# Nanobody mutations against a Thermus response regulator

The target is a response regulator from Thermus.

Target sequence: MRWAWVVDDSPERYEVLGLFLQSRWGVEAVRFSPEVPEDFGEAWVVSLDYHLAGCTALEALKRLPPERLAGRLYVVHSTAGLEATLLEDWLRKQGLEVIRYPYTLIRMEVRPKRRLGRSGPVQPPG

Starting nanobody, numbered sequentially along the chain: QVQLQESGGGLVQPGGSLRLSCAASGTESSGNTLGWYRQAPGKERELVASINENGFLMYAESVEGRFTISRDNVKNTLYLQMNSLKPEDTAMYYCRDLEFDSWGQGTQVTVSS

All structures and binding changes here are computed predictions rather than measurements.

## 1. F100S

With the starting design as the reference, the predicted binding outcome for F100S is a wash. Binder F100, in CDR3, lies against target R115 and R118, whereas serine finds no lasting partner. The pose shifts, separating binder M58 from target G18 and binder L98 from target E15. The ring's contacts appear dispensable, but removing them brings no benefit, so F100 stays.

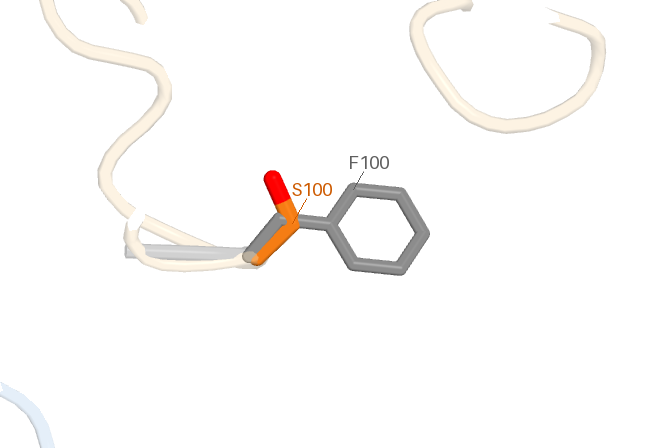
F100S, with the old binder laid onto the new pose, the old side chain gray and the new one orange; target residues, blue in close-ups, are too distant to be drawn here. Dashes in these pictures mark polar contacts in a single prediction; the text counts only contacts that most of the models share.

## 2. L57V

The binder bearing L57V is predicted to stick to the target far worse than the reference. Binder L57, in CDR2, forms backbone hydrogen bonds with the backbone of target E28 and V30. With valine, no reliable complex emerges. Branching close to the main chain may disturb this pairing, though the contacts cannot confirm it.

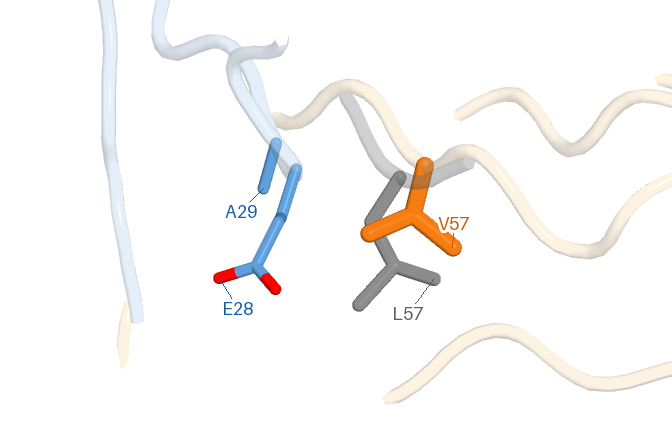
L57V beside target E28 and A29.

## 3. F56Y

Introduced into the reference, F56Y produces a large loss in predicted binding. Binder F56, in CDR2, nestles between target helix residues G18, L19 and Q22 and the target stretch from V27 to V30. Tyrosine adds only a hydroxyl, yet the binder can no longer be placed with confidence. The site may lack room for that group, or a partner for it once buried.

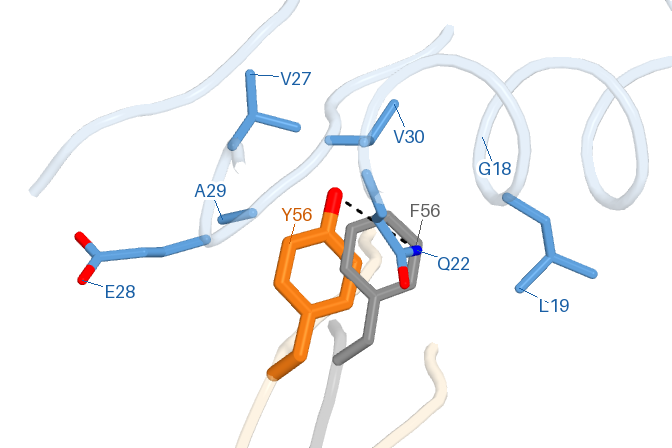
F56Y among target G18, L19, Q22 and V27 to V30.

## 4. L57R

For L57R, the computed outcome is a large loss of binding relative to the reference. Leucine's backbone pairing with target E28 and V30 gives way to an uncertain pose. Since both a small branched residue and a long charged one fail here, leucine may help to shape CDR2, although its backbone contacts alone do not explain the preference.

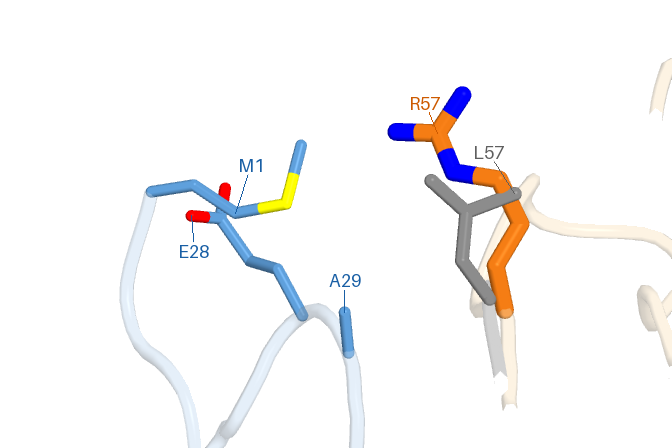
L57R near target M1, E28 and A29.

## 5. L98W

With L98W, the binder is expected to hold the target far better than the reference does. Binder L98, in CDR3, touches only target E15. Tryptophan keeps that contact, reaches target L19, R111 and P112, and hydrogen bonds through its backbone to target R115. The broad indole probably covers surface that leucine cannot span.

The pose also shifts. Binder Y37 gains a hydrogen bond to target E15, and binder L47 settles against the same glutamate. Binder M58 trades target Y14 and V30 for L19, while binder F100 leaves target R118. The L98W design becomes the reference.

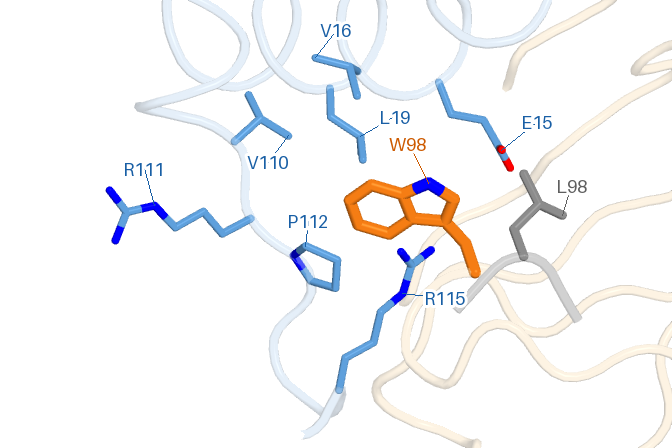
L98W with target E15, V16, L19, V110, R111, P112 and R115.

## 6. Y59N

Added to the reference, Y59N yields a gain in modelled binding. Binder Y59, in CDR2, rests on target W3 and pairs with the backbone of target V30 and F32. Asparagine keeps the pairing and gives up W3. Nearby, binder S50, M58 and E61 gain contact with target E15, V30 and R31, respectively, although binder L57 loses its backbone bond to target E28. The smaller side chain may let its neighbours fit more closely. The reference now carries L98W and Y59N.

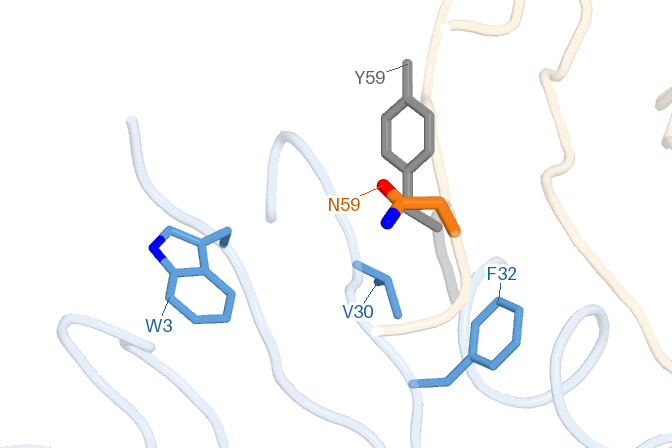
Y59N beside target W3, V30 and F32.

## 7. R96Y

Against this reference, the predicted result of R96Y is a large drop in binding. Binder R96, in CDR3, forms a salt bridge with target E15 while sitting near the like charge of target R115. Tyrosine makes no persistent contact. Binder S50 also loses its hold on target E15, and binder M58 parts from target L19. The salt bridge seems to be worth more than any relief from repulsion.

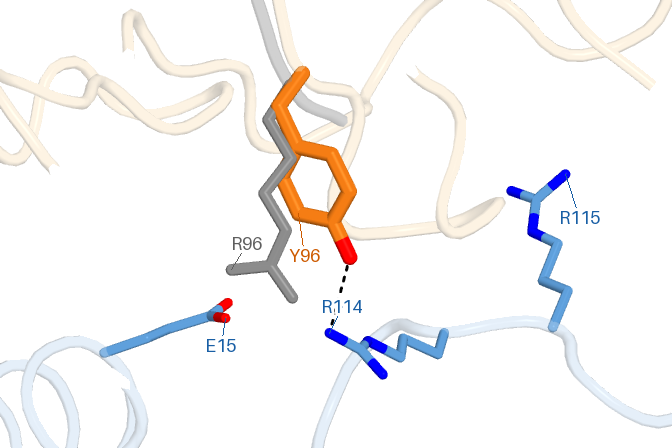
R96Y with target E15, R114 and R115.

## 8. F100H

The F100H binder is predicted to attach less well than the reference. Binder F100 now leans on target R114, whereas histidine only grazes target R115. Target E15 gains a hydrogen bond from binder W98 but loses packing with binder Y37 and its contacts with binder S50. This rearrangement may matter more than the loss of the phenyl ring.

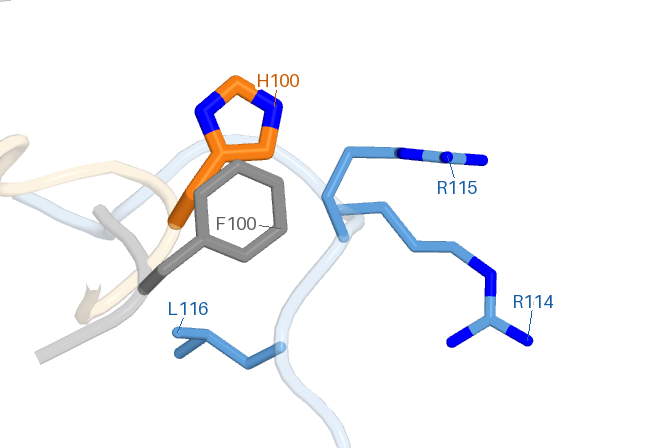
F100H near target R114, R115 and L116.

## 9. R96L

Placed in the reference, R96L causes a steep fall in computed binding. Leucine cannot replace the salt bridge to target E15 and finds no stable contact of its own. Binder L47 packing and the binder S50 hydrogen bond also vanish from E15, and a new contact between binder Y94 and target P124 does not compensate. The failure of both uncharged replacements suggests that arginine's charge helps organize this region.

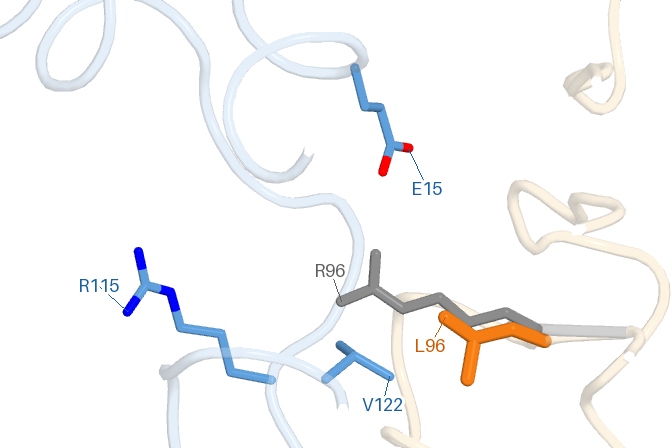
R96L with target E15, R115 and V122.

## 10. F100T

The modelled outcome for F100T is binding about level with the reference. Threonine drops the ring's contact with target R114, and binder N32 loses its hydrogen bond to that arginine. As with serine, a small polar residue is tolerated, which suggests that these contacts contribute little. The reference is unchanged.

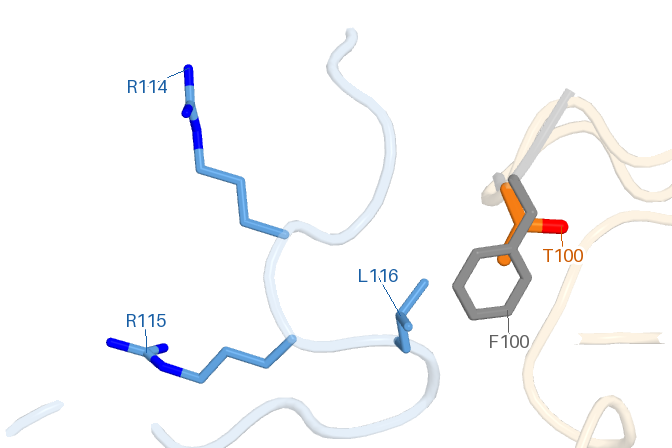
F100T near target R114, R115 and L116.

## 11. N59Q

Carrying N59Q, the binder is expected to stick worse than the reference. Glutamine preserves the backbone bonds to target V30 and F32, but binder S50 disengages from target E15 and binder E53 loses its salt bridge to target K113. The amide chemistry is the same, so the added methylene may alter how CDR2 sits.

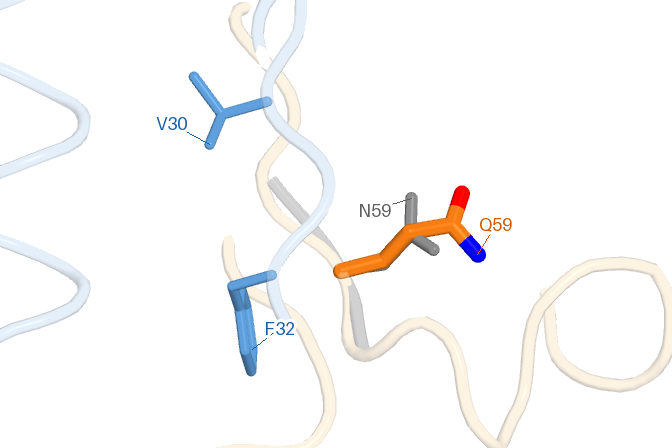
N59Q beside target V30 and F32.

## 12. N59D

Introducing N59D into the reference brings a large predicted loss in binding. Aspartate retains the backbone pairing and even adds a salt bridge to target R31. However, binder S50 loses its contacts with target E15, and binder N32 its hydrogen bond to target R114. Because aspartate is about the size of asparagine, the likely cause is its charge or the missing amide donor. A new salt bridge need not improve the whole interface.

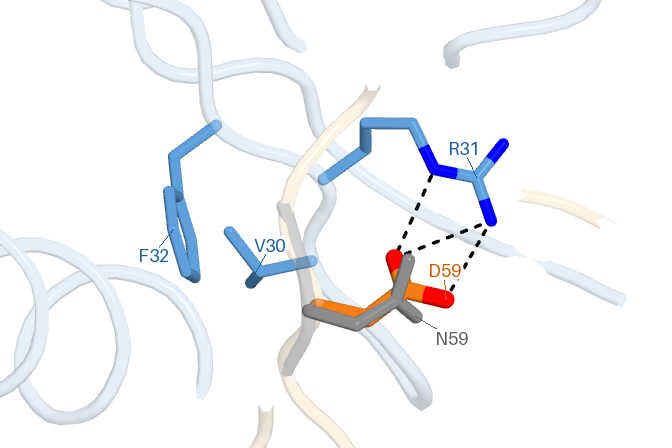
N59D beside target V30, R31 and F32.

## 13. M58W

Compared with the reference, M58W comes out as a large loss in computed binding. Binder M58, in CDR2, fits between target E15, G18 and L19 on the helix and V30 and F32 on the strand. Tryptophan touches the same residues and adds a hydrogen bond to the backbone of target Y14. Yet binder N32, S50 and F56 lose contacts with target R114, E15 and L19, respectively, suggesting that the rigid ring displaces its neighbours.

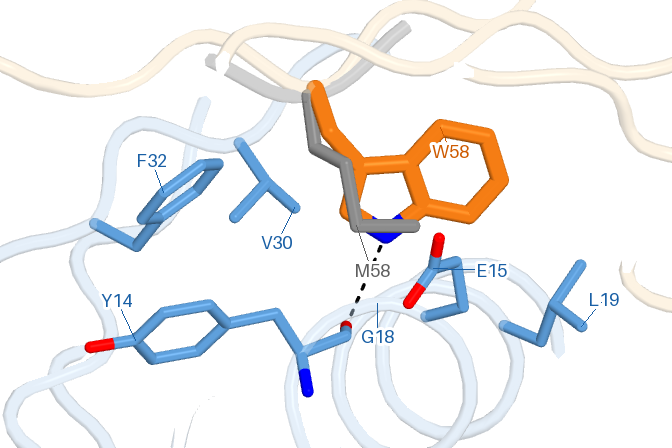
M58W among target Y14, E15, G18, L19, V30 and F32.

## 14. N59P

The binder with N59P is predicted to grip far less well than the reference. Proline lacks the backbone NH used in strand pairing, which probably explains why the bonds to target V30 and F32 disappear, leaving only a glancing contact with F32. The binder shifts, and its L47 leaves target Y14 and F32. New contacts from binder N52 to target Q22, and from binder F56 to target M1 and E28, do not make up the difference.

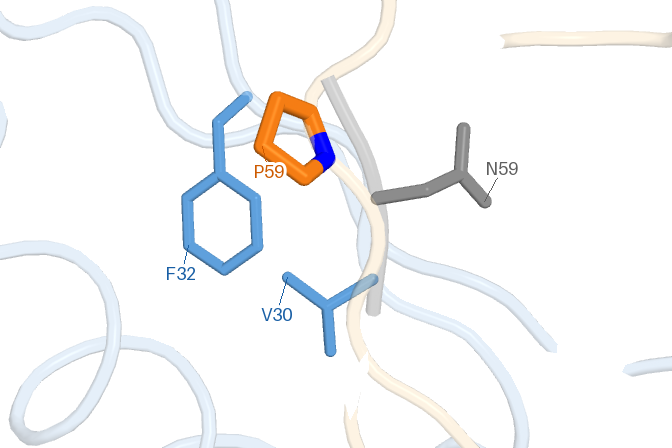
N59P beside target V30 and F32.

## 15. F100Y

In the reference background, F100Y produces no net change in predicted binding. Tyrosine does not maintain phenylalanine's contact with target R114, and binder E99 stops packing there too. This again suggests that packing against R114 is optional. The mutation is not carried forward.

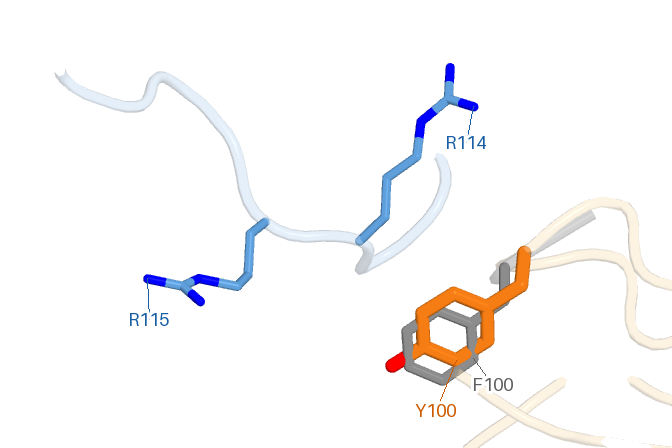
F100Y near target R114 and R115.

## 16. M58V

The expected outcome for M58V is much weaker binding than the reference. Methionine reaches target E15, G18, L19, V30 and F32, whereas the valine variant has no dependable pose. With tryptophan also failing, this groove appears to need a side chain that is long but slender and flexible.

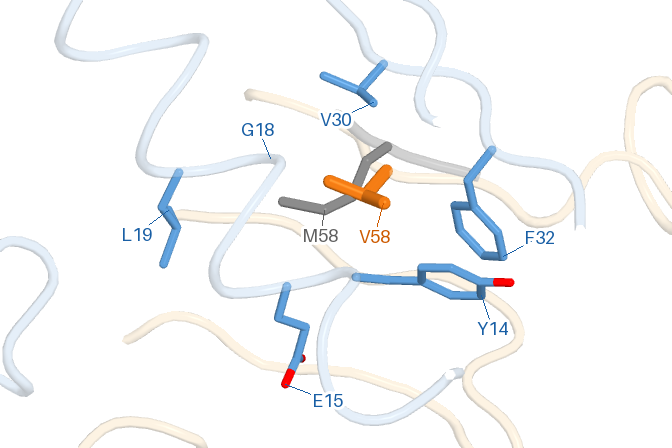
M58V among target Y14, E15, G18, L19, V30 and F32.

## 17. S50H

Bearing S50H, the binder is modelled as sticking far worse than the reference. Binder S50, in CDR2, sits against target E15 and hydrogen bonds to it. Histidine keeps the contact without the bond, and binder M58 loses target L19. The ring is probably too large to reproduce the geometry of serine's hydroxyl.

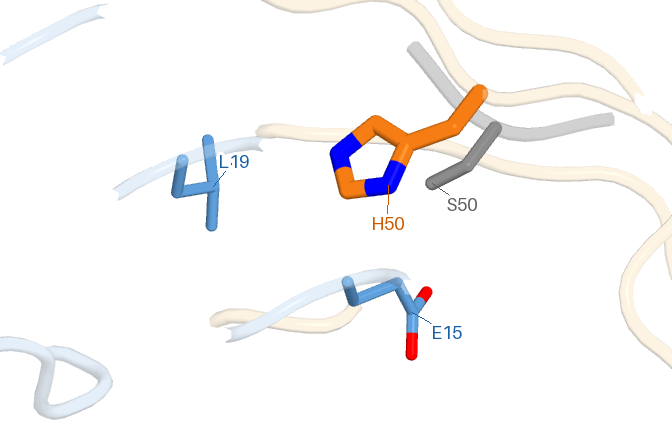
S50H with target E15 and L19.

## 18. S50Y

Made in the reference, S50Y sharply reduces predicted binding. Tyrosine lies against target E15 and L19 but forfeits serine's hydrogen bond. Binder L57 regains its backbone bond to target E28, while binder E44 comes near the like charge of target E12. As with histidine, extra bulk seems a poor exchange for a short, well-placed hydroxyl.

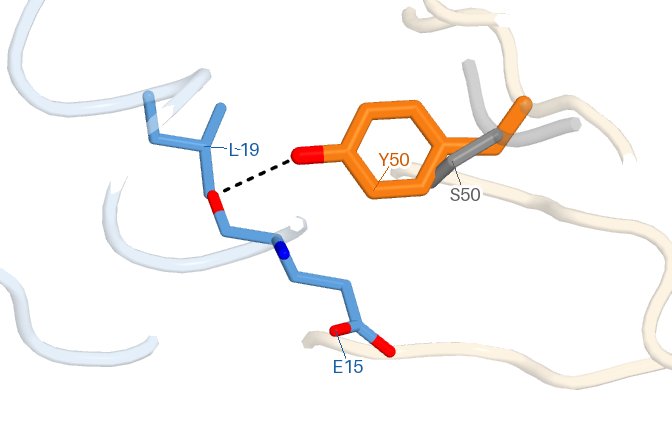
S50Y with target E15 and L19.

## 19. F56L

With the reference as the comparison, the predicted outcome for F56L is a gain in binding. Leucine keeps phenylalanine's contacts with target G18, L19, Q22, V27, E28 and A29, giving up V30. Binder N52 and the backbone of binder N54 now hydrogen bond to target Q22, and N52 meets target L19 as binder M58 leaves it. A smaller hydrophobic residue may let CDR2 close onto the helix, which also fits the failure of the larger tyrosine. F56L is kept.

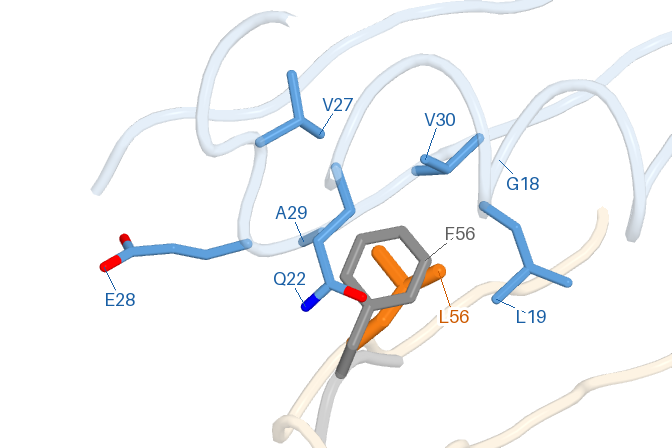
F56L among target G18, L19, Q22 and V27 to V30.

## Final design

The best design combines F56L, Y59N and L98W, and is predicted to bind far better than the starting nanobody.

Final sequence: QVQLQESGGGLVQPGGSLRLSCAASGTESSGNTLGWYRQAPGKERELVASINENGLLMNAESVEGRFTISRDNVKNTLYLQMNSLKPEDTAMYYCRDWEFDSWGQGTQVTVSS

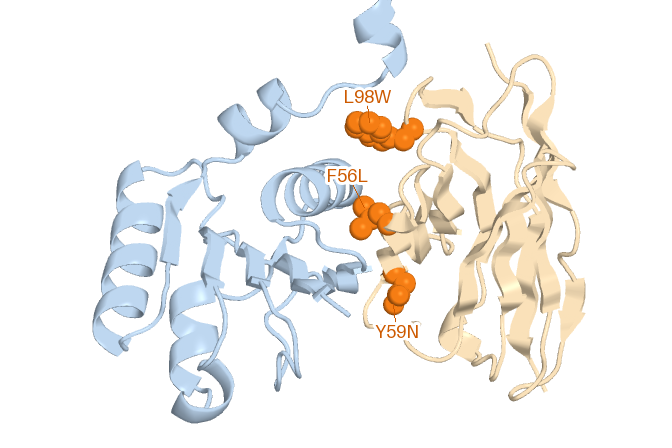
The final complex, with the target pale blue, the binder pale orange and the side chains changed by F56L, Y59N and L98W as orange spheres.

## What the target wants from a binder

The predictions favor a binder whose residues 57, 59 and 61 pair backbone to backbone with target E28, V30 and F32. Among the side chains tried, they prefer compact, hydrophobic leucine at binder position 56, leucine at 57, flexible methionine at 58 and small, neutral asparagine at 59. In the binder framework, L47 covers target Y14, E15 and F32, and E64 forms a salt bridge with target R31.

The largest predicted gain comes from tryptophan at binder position 98, which spans from target E15 and L19 to R111 and P112. Target E15 also accepts a hydrogen bond from binder Y37. The predictions favor keeping the positive charge of binder R96 and the small hydroxyl of binder S50, although their earlier bonds to E15 are not among the final model's steady contacts.

Binder position 100 is more forgiving, with only histidine lowering predicted binding among the replacements tried. Elsewhere on the binder, the predictions argue against rings at 50, tyrosine at 56, valine or arginine at 57, bulky or short side chains at 58, glutamine, aspartate or proline at 59, and uncharged residues at 96.